The target is the ubiquitin-like domain of DNA damage-inducible protein 1 from Yarrowia lipolytica.

Target sequence: MQIFVTTPSENVFGLEVAADMAYEDLLAFVEMEASVPSKDIILSLNGNPIVDTDPKATIGSLGVTDNSMLLLTTKRVAP

Starting antibody Fv, with heavy (HC) and light (LC) chains each numbered sequentially: VH: QVQLVQSGAEVKKPGASVKVSCKAFGYTFTDYFMHWVRQAPGQGLEWVGWISPKYGRANYAQKFQGRVTMTRDTSISTAYMELSRLRSDDTAVYYCARGRSSNGEFDIWGQGTMVTVSS VL: DIQMTQSPSSVSASVGDRVTIACRASESISDDLNWYQQRPGKAPQLLIYAASSLQSGVPSRFSGSGSGTDFTLTINSLQPEDFATYYCQQNYGSPYTFGGGTKLEIK

In silico complex, binder last:
Amino acid sequence: MQIFVTTPSENVFGLEVAADMAYEDLLAFVEMEASVPSKDIILSLNGNPIVDTDPKATIGSLGVTDNSMLLLTTKRVAP
Amino acid sequence: QVQLVQSGAEVKKPGASVKVSCKAFGYTFTDYFMHWVRQAPGQGLEWVGWISPKYGRANYAQKFQGRVTMTRDTSISTAYMELSRLRSDDTAVYYCARGRSSNGEFDIWGQGTMVTVSS
Amino acid sequence: DIQMTQSPSSVSASVGDRVTIACRASESISDDLNWYQQRPGKAPQLLIYAASSLQSGVPSRFSGSGSGTDFTLTINSLQPEDFATYYCQQNYGSPYTFGGGTKLEIK
Repeated sequence: MQIFVTTPSENVFGLEVAADMAYEDLLAFVEMEASVPSKDIILSLNGNPIVDTDPKATIGSLGVTDNSMLLLTTKRVAP
Repeated sequence: QVQLVQSGAEVKKPGASVKVSCKAFGYTFTDYFMHWVRQAPGQGLEWVGWISPKYGRANYAQKFQGRVTMTRDTSISTAYMELSRLRSDDTAVYYCARGRSSNGEFDIWGQGTMVTVSS
Repeated sequence: DIQMTQSPSSVSASVGDRVTIACRASESISDDLNWYQQRPGKAPQLLIYAASSLQSGVPSRFSGSGSGTDFTLTINSLQPEDFATYYCQQNYGSPYTFGGGTKLEIK
């Protein structure tokens, strides 16, 4: 299925994913595309940040579906 | 038992390519990312990149971009790293290492493959 | 890229000694610091992850501490099998960089 990620700089990129993808694997692919360490990534679905989640949880179980739009925000990188 | 077994040592001339294999045993190959790390003789360790065996996507350190290709064959639980346009400073032991996703925490390592590049 | 600096580059010690190895990152890496042991002719083995957590099967004489930029590996009561090279490595962000190594030799 196809999803889209909006970055803080308002760029949008697409990813081909599967509903059975682990959330940690989605973060790895977002890290690759956005050049943000996966540990600093916060993804929001429908205005709700995905936090305190099992990294092995499937993205389908988190409510991600075909054509979902995710918002990328970052934890501040400590100097 | 969990282990990674790599292909044997290679001797290459400058300008050639090398392809190193890494076969996984004792765990579900597609549940973990495979990373590649090299070590020049008498030197430290250098991360080359990762591949997701499940999805076939790879990410490379900028230094190797354009010269390295990482692939896998899930039917035989094997990852590959190919390095092209070899030069003498590519002489190193090349390790595959298992990591959980893209994080660089390598809990299982292959035995290493020595690649020697000499004229 | 985040540079990792280890010190000392080598240390000579006796069985039973306490040894401390330092690692410094060029920028804050929180606690995303791993330690590896490499015996001669062998692949590295993970000792410590997340700065202070012992990998399964690692003896309790190994300990790690630190956060931010300054990290330490400590070996209490050195054993004959501990003579090896030790590497720190940051996994805060790619490329995952390693320290230059510390060779621990028998005195």

All structures, and all gains, losses and neutral effects, are computational estimates rather than measurements.

## Variant 1: HC 55

Introducing HC tyrosine 55 to glutamate lowers predicted affinity. In the starting design, this CDR-H2 tyrosine rests against target Met21, Asp25 and Phe29. The variant has no reliable pose, but glutamate probably sacrifices nonpolar contact while bringing negative charge near Asp25.

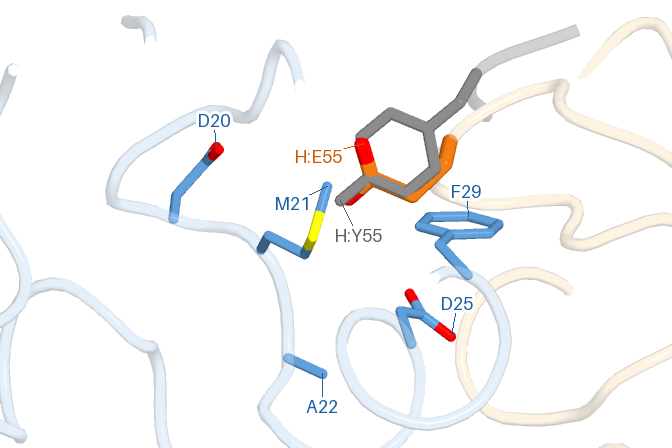
HC tyrosine 55 to glutamate, with the old side chain gray, the new one orange, and target residues including Met21, Asp25 and Phe29 blue. Dashes in these pictures mark polar contacts in a single prediction; the description keeps to bonds found in a majority of the models.

## Variant 2: HC 100

Set against the running best, the HC arginine 100 to phenylalanine variant shows inferior predicted binding. The CDR-H3 arginine forms a salt bridge with target Glu24. Phenylalanine cannot supply that pairing, a plausible cost, although its own placement is uncertain.

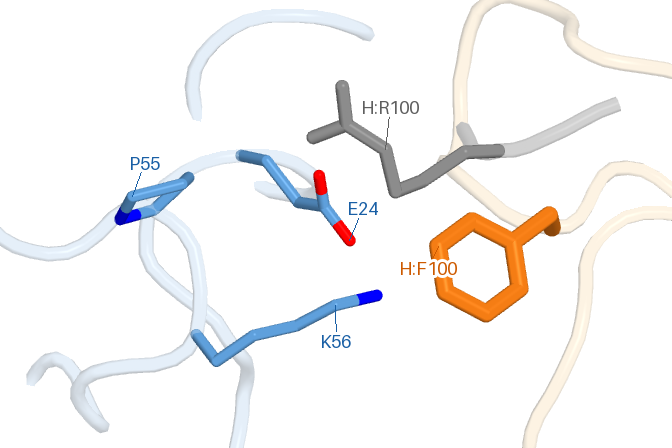
HC arginine 100 to phenylalanine, with target Glu24, Pro55 and Lys56.

## Variant 3: HC 55 and LC 92

Modeling suggests that HC tyrosine 55 to valine, together with LC tyrosine 92 to glutamate, greatly loosens binding. LC Tyr92, in CDR-L3, lies against target Pro37 and hydrogen-bonds to Asp40, which could repel a glutamate. No dependable pose emerges, and this pair alone cannot show which substitution is responsible.

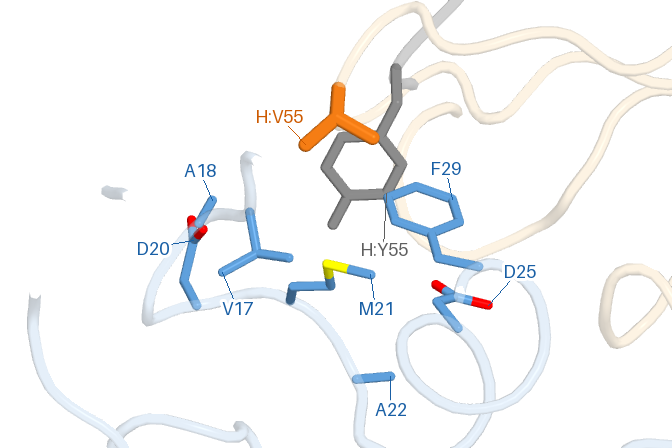
HC tyrosine 55 to valine, with target residues including Val17, Met21 and Phe29.

## Variant 4: LC 91

LC asparagine 91 to tryptophan is evaluated for its effect on binding, and the computed call is unfavorable. The CDR-L3 asparagine only grazes target Lys39. A bulky indole may crowd this position, but the complex is too uncertain to confirm that.

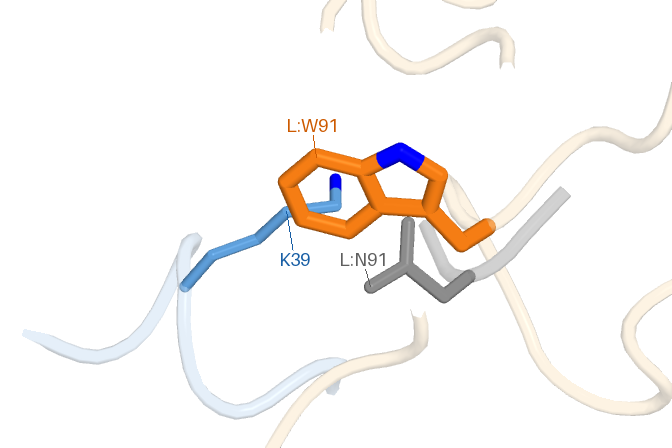
LC asparagine 91 to tryptophan, with target Lys39.

## Variant 5: HC 31 and HC 100

Our model suggests that HC aspartate 31 to threonine, with HC arginine 100 to lysine, strongly hinders recognition. HC Asp31, in CDR-H1, has marginal contact with target Lys56, while HC Arg100 pairs with target Glu24. Threonine removes a charge, and lysine keeps one but changes its reach and hydrogen bonding. Either could matter, and the new contacts are unresolved.

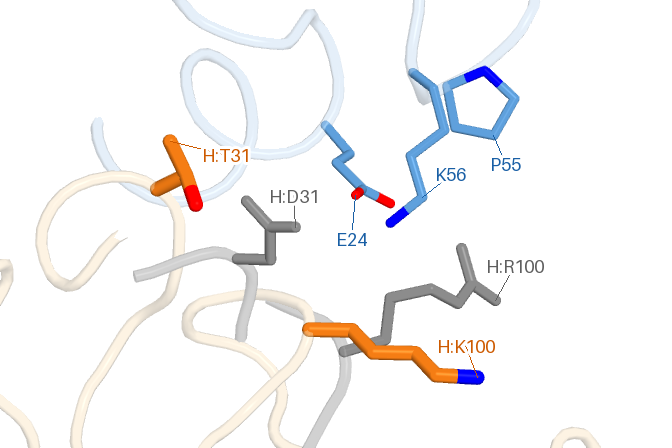
HC aspartate 31 to threonine and arginine 100 to lysine, with target Glu24, Pro55 and Lys56.

## Variant 6: LC 28

According to the prediction, the LC serine 28 to leucine variant binds about as well as the running best. Neither side chain at this CDR-L1 position engages the target consistently, which likely explains the result. HC Trp50 gains contact with target Ala28 without evident benefit, and the starting design remains the running best.

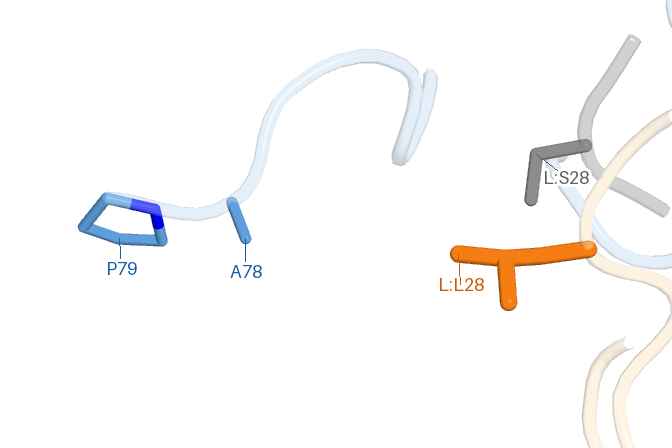
LC serine 28 to leucine, with target Ala78 and Pro79.

## Variant 7: HC 55

Introducing HC tyrosine 55 to aspartate sharply lowers predicted affinity. The variant cannot be placed reliably. As with glutamate, a carboxylate seems poorly suited to the nonpolar target residues Met21 and Phe29 and the neighboring acidic Asp25.

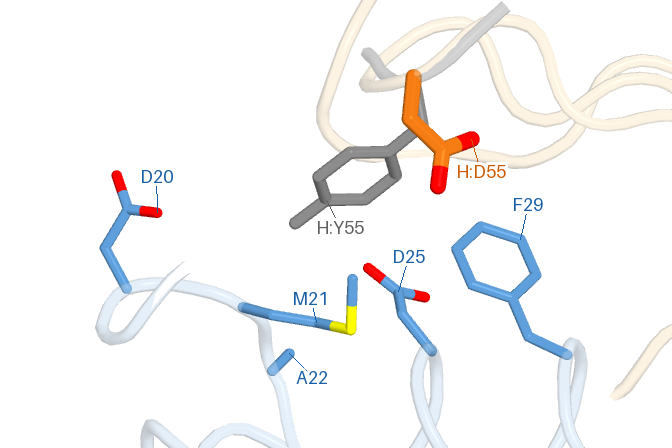
HC tyrosine 55 to aspartate, overlaid on the earlier design's pose, with target Met21, Asp25 and Phe29.

## Variant 8: LC 92

Against the running best, the LC tyrosine 92 to methionine variant shows far inferior predicted binding. Its pose is uncertain, but methionine lacks both the ring that meets target Pro37 and a hydroxyl to offer Asp40. Hydrophobicity alone appears insufficient here.

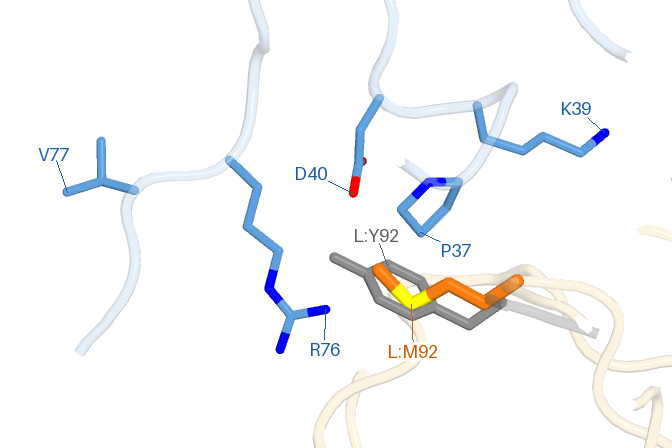
LC tyrosine 92 to methionine, with target Pro37, Asp40 and Arg76.

## Variant 9: HC 54

Modeling suggests that HC lysine 54 to valine loosens binding. The CDR-H2 lysine forms a salt bridge with Asp20 in a target loop. A short, uncharged valine cannot replace it, which may explain the loss, though no trustworthy pose is available.

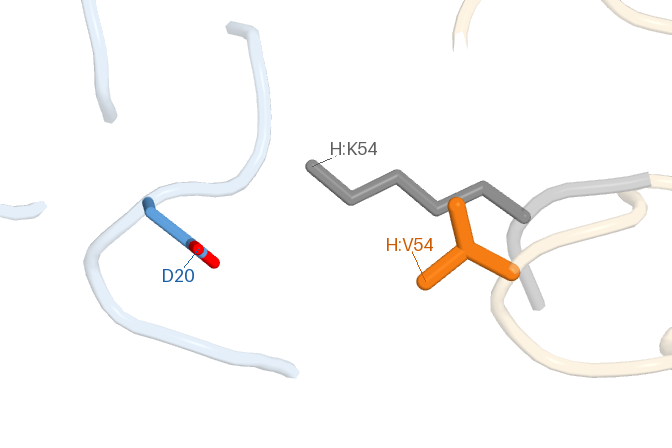
HC lysine 54 to valine, with target Asp20.

## Variant 10: LC 91 and LC 94

LC asparagine 91 to aspartate and LC serine 94 to histidine are evaluated together, and the computed call on binding is favorable. The original CDR-L3 residues only brush target Lys39 and Glu31, respectively. LC Asp91 now makes a salt bridge and a backbone hydrogen bond with Lys39, while LC His94 rests against Glu31. The new charge pair plausibly helps, but the two contributions are not separated. Both substitutions enter the running best.

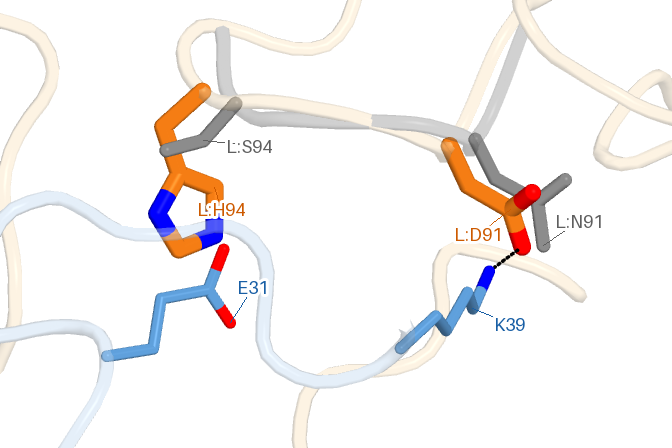
LC asparagine 91 to aspartate and serine 94 to histidine, with target Glu31 and Lys39.

## Variant 11: HC 102 and LC 92

Our model suggests that HC serine 102 to histidine, with LC tyrosine 92 to leucine, strongly hinders recognition. HC Ser102, in CDR-H3, lightly contacts target Ala28, Glu31 and Ser38, where histidine may be too large. Leucine cannot reproduce the tyrosine side chain's hydrogen bonding near target Asp40. With no settled pose, either or both could be responsible.

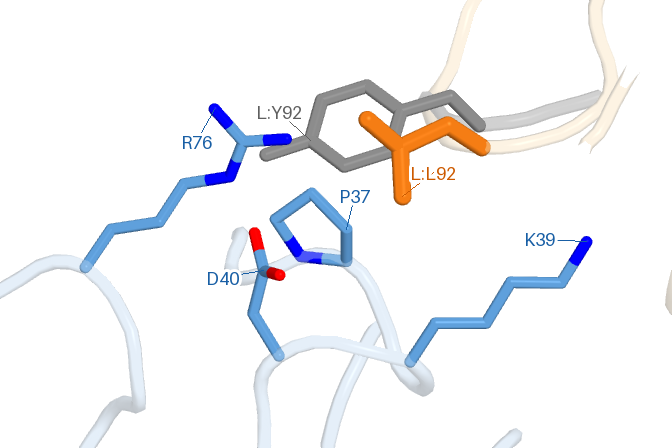
LC tyrosine 92 to leucine, with target Pro37, Asp40 and Arg76.

## Variant 12: HC 55

According to the prediction, the HC tyrosine 55 to valine variant binds better than the running best. Valine keeps contact with target Phe29 and exchanges Met21 for Val17 on a strand. Neighboring HC Lys54 now nestles against target Ala18, Asp20 and Met21, although HC Arg100 and Ser101 lose their interactions with target Glu24.

A compact nonpolar residue may let CDR-H2 sit closer without the charge penalty of aspartate or glutamate. The result also points to LC Glu92 as the likely liability in variant 3, though the backgrounds differ. Valine is carried forward.

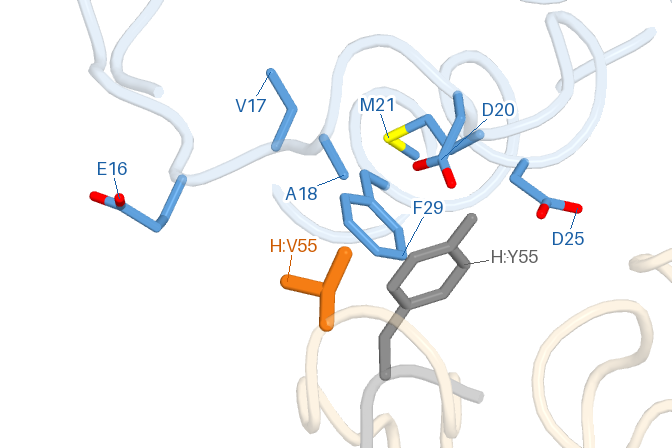
HC tyrosine 55 to valine, with target Val17, Ala18, Asp20, Met21 and Phe29.

## Variant 13: HC 102 and LC 92

Introducing HC serine 102 to aspartate and LC tyrosine 92 to phenylalanine greatly lowers predicted affinity. In the running best, HC Ser102 hydrogen-bonds to target Asp25 and the Glu24 backbone, and LC Tyr92 to target Asp40 and Arg76. Aspartate would face two acids, and phenylalanine lacks the hydroxyl. Both are plausible causes, but neither is isolated and the binding geometry is unclear.

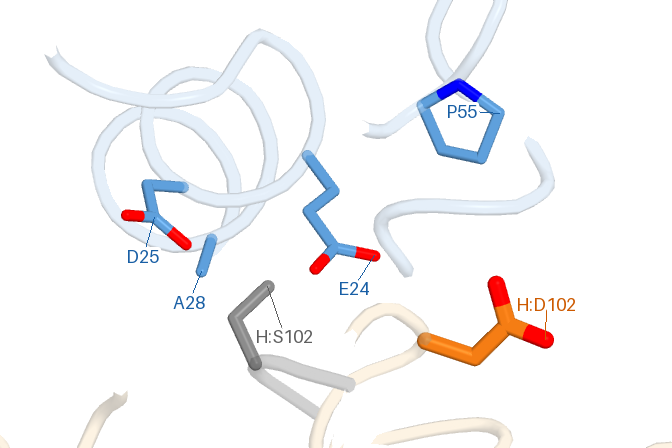
HC serine 102 to aspartate, overlaid on the earlier design's pose, with target Glu24, Asp25 and Ala28.

## Variant 14: HC 101

Set against the running best, the HC serine 101 to methionine variant shows inferior predicted binding. The CDR-H3 serine only skims target Glu24 and Lys56. Methionine reaches target Pro55, but the backbone hydrogen bond between HC Arg100 and target Lys56 disappears. The larger side chain may shift the loop at a cost that its new contact does not repay.

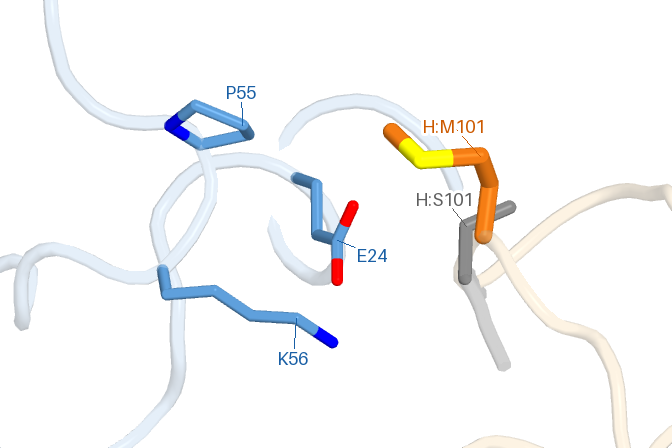
HC serine 101 to methionine, with target Glu24, Pro55 and Lys56.

## Variant 15: LC 94

The modeled complex suggests that LC histidine 94 to serine greatly tightens binding. In the running best, histidine contacts and hydrogen-bonds to target Glu31. The restored serine makes a backbone hydrogen bond instead, and HC Asn103 and LC Tyr96 gain hydrogen bonds to the same glutamate. The smaller residue probably gives these partners access.

This reversion is kept. It suggests that LC Asp91 drove the gain in variant 10, although HC 55 has changed since then.

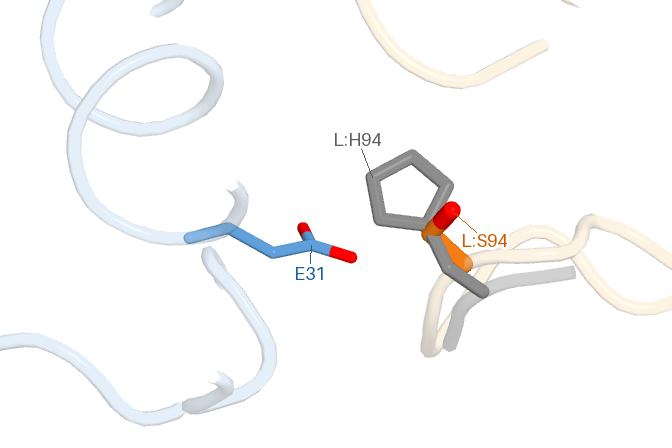
LC histidine 94 to serine, with target Glu31.

## Variant 16: HC 54

HC lysine 54 to glutamate is evaluated for its effect on binding, and the computed call is strongly unfavorable. Lysine lies along target Ala18, Asp20 and Met21, bonding to both the carboxylate and the backbone of Asp20. The variant lacks a credible pose, but charge reversal likely turns attraction into repulsion. Together with the valine result at HC 54, this argues for a positive charge.

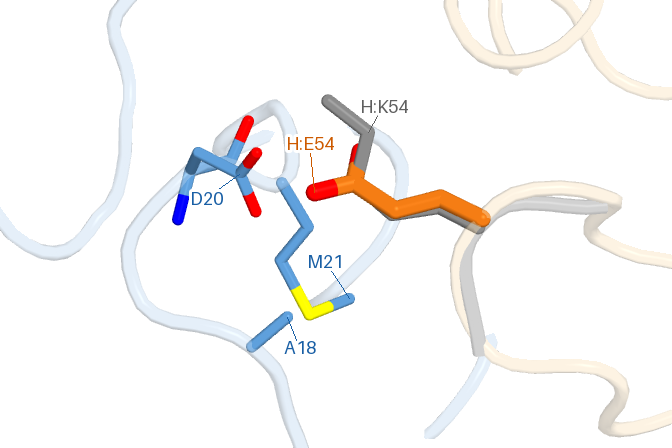
HC lysine 54 to glutamate, overlaid on the earlier design's pose, with target Ala18, Asp20 and Met21.

## Final design

Variant 15 is the overall best, with a confidently modeled interface and far better predicted binding than the start. It carries HC tyrosine 55 to valine and LC asparagine 91 to aspartate.

Final sequence: VH: QVQLVQSGAEVKKPGASVKVSCKAFGYTFTDYFMHWVRQAPGQGLEWVGWISPKVGRANYAQKFQGRVTMTRDTSISTAYMELSRLRSDDTAVYYCARGRSSNGEFDIWGQGTMVTVSS VL: DIQMTQSPSSVSASVGDRVTIACRASESISDDLNWYQQRPGKAPQLLIYAASSLQSGVPSRFSGSGSGTDFTLTINSLQPEDFATYYCQQDYGSPYTFGGGTKLEIK

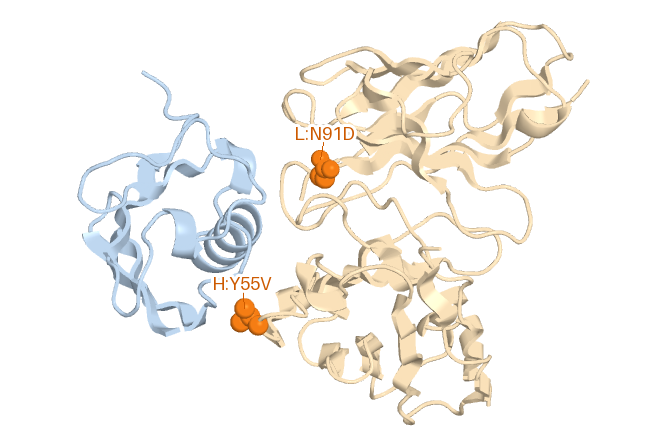
The final complex, with the target pale blue, the binder pale orange, and the substituted HC Val55 and LC Asp91 side chains as orange spheres.

## What the predictions favor

The predictions favor nonpolar coverage of the helical patch around target Ala28 and Phe29, supplied by HC Phe33, Trp50 and a compact Val55. Surrounding charges take complementary partners: HC Lys54 for target Asp20, HC Arg57 for target Glu33, and LC Asp32 for target Lys39. LC Asp91 is retained, but it is never tested alone and its salt bridge is not among the final contacts.

Hydrogen bonds complete the site. Tyrosine is preferred at LC 92, facing target Pro37, Asp40 and Arg76. Every variant replacing it fares far worse, though only methionine is tested alone. A small serine at LC 94 appears to let HC Asn103 and LC Tyr96 reach target Glu31, while HC Ser102 engages target Asp25.

The predictions disfavor acids at HC 54 and 55, replacement of HC Arg100, and bulky residues at LC 91, LC 94 and HC 101.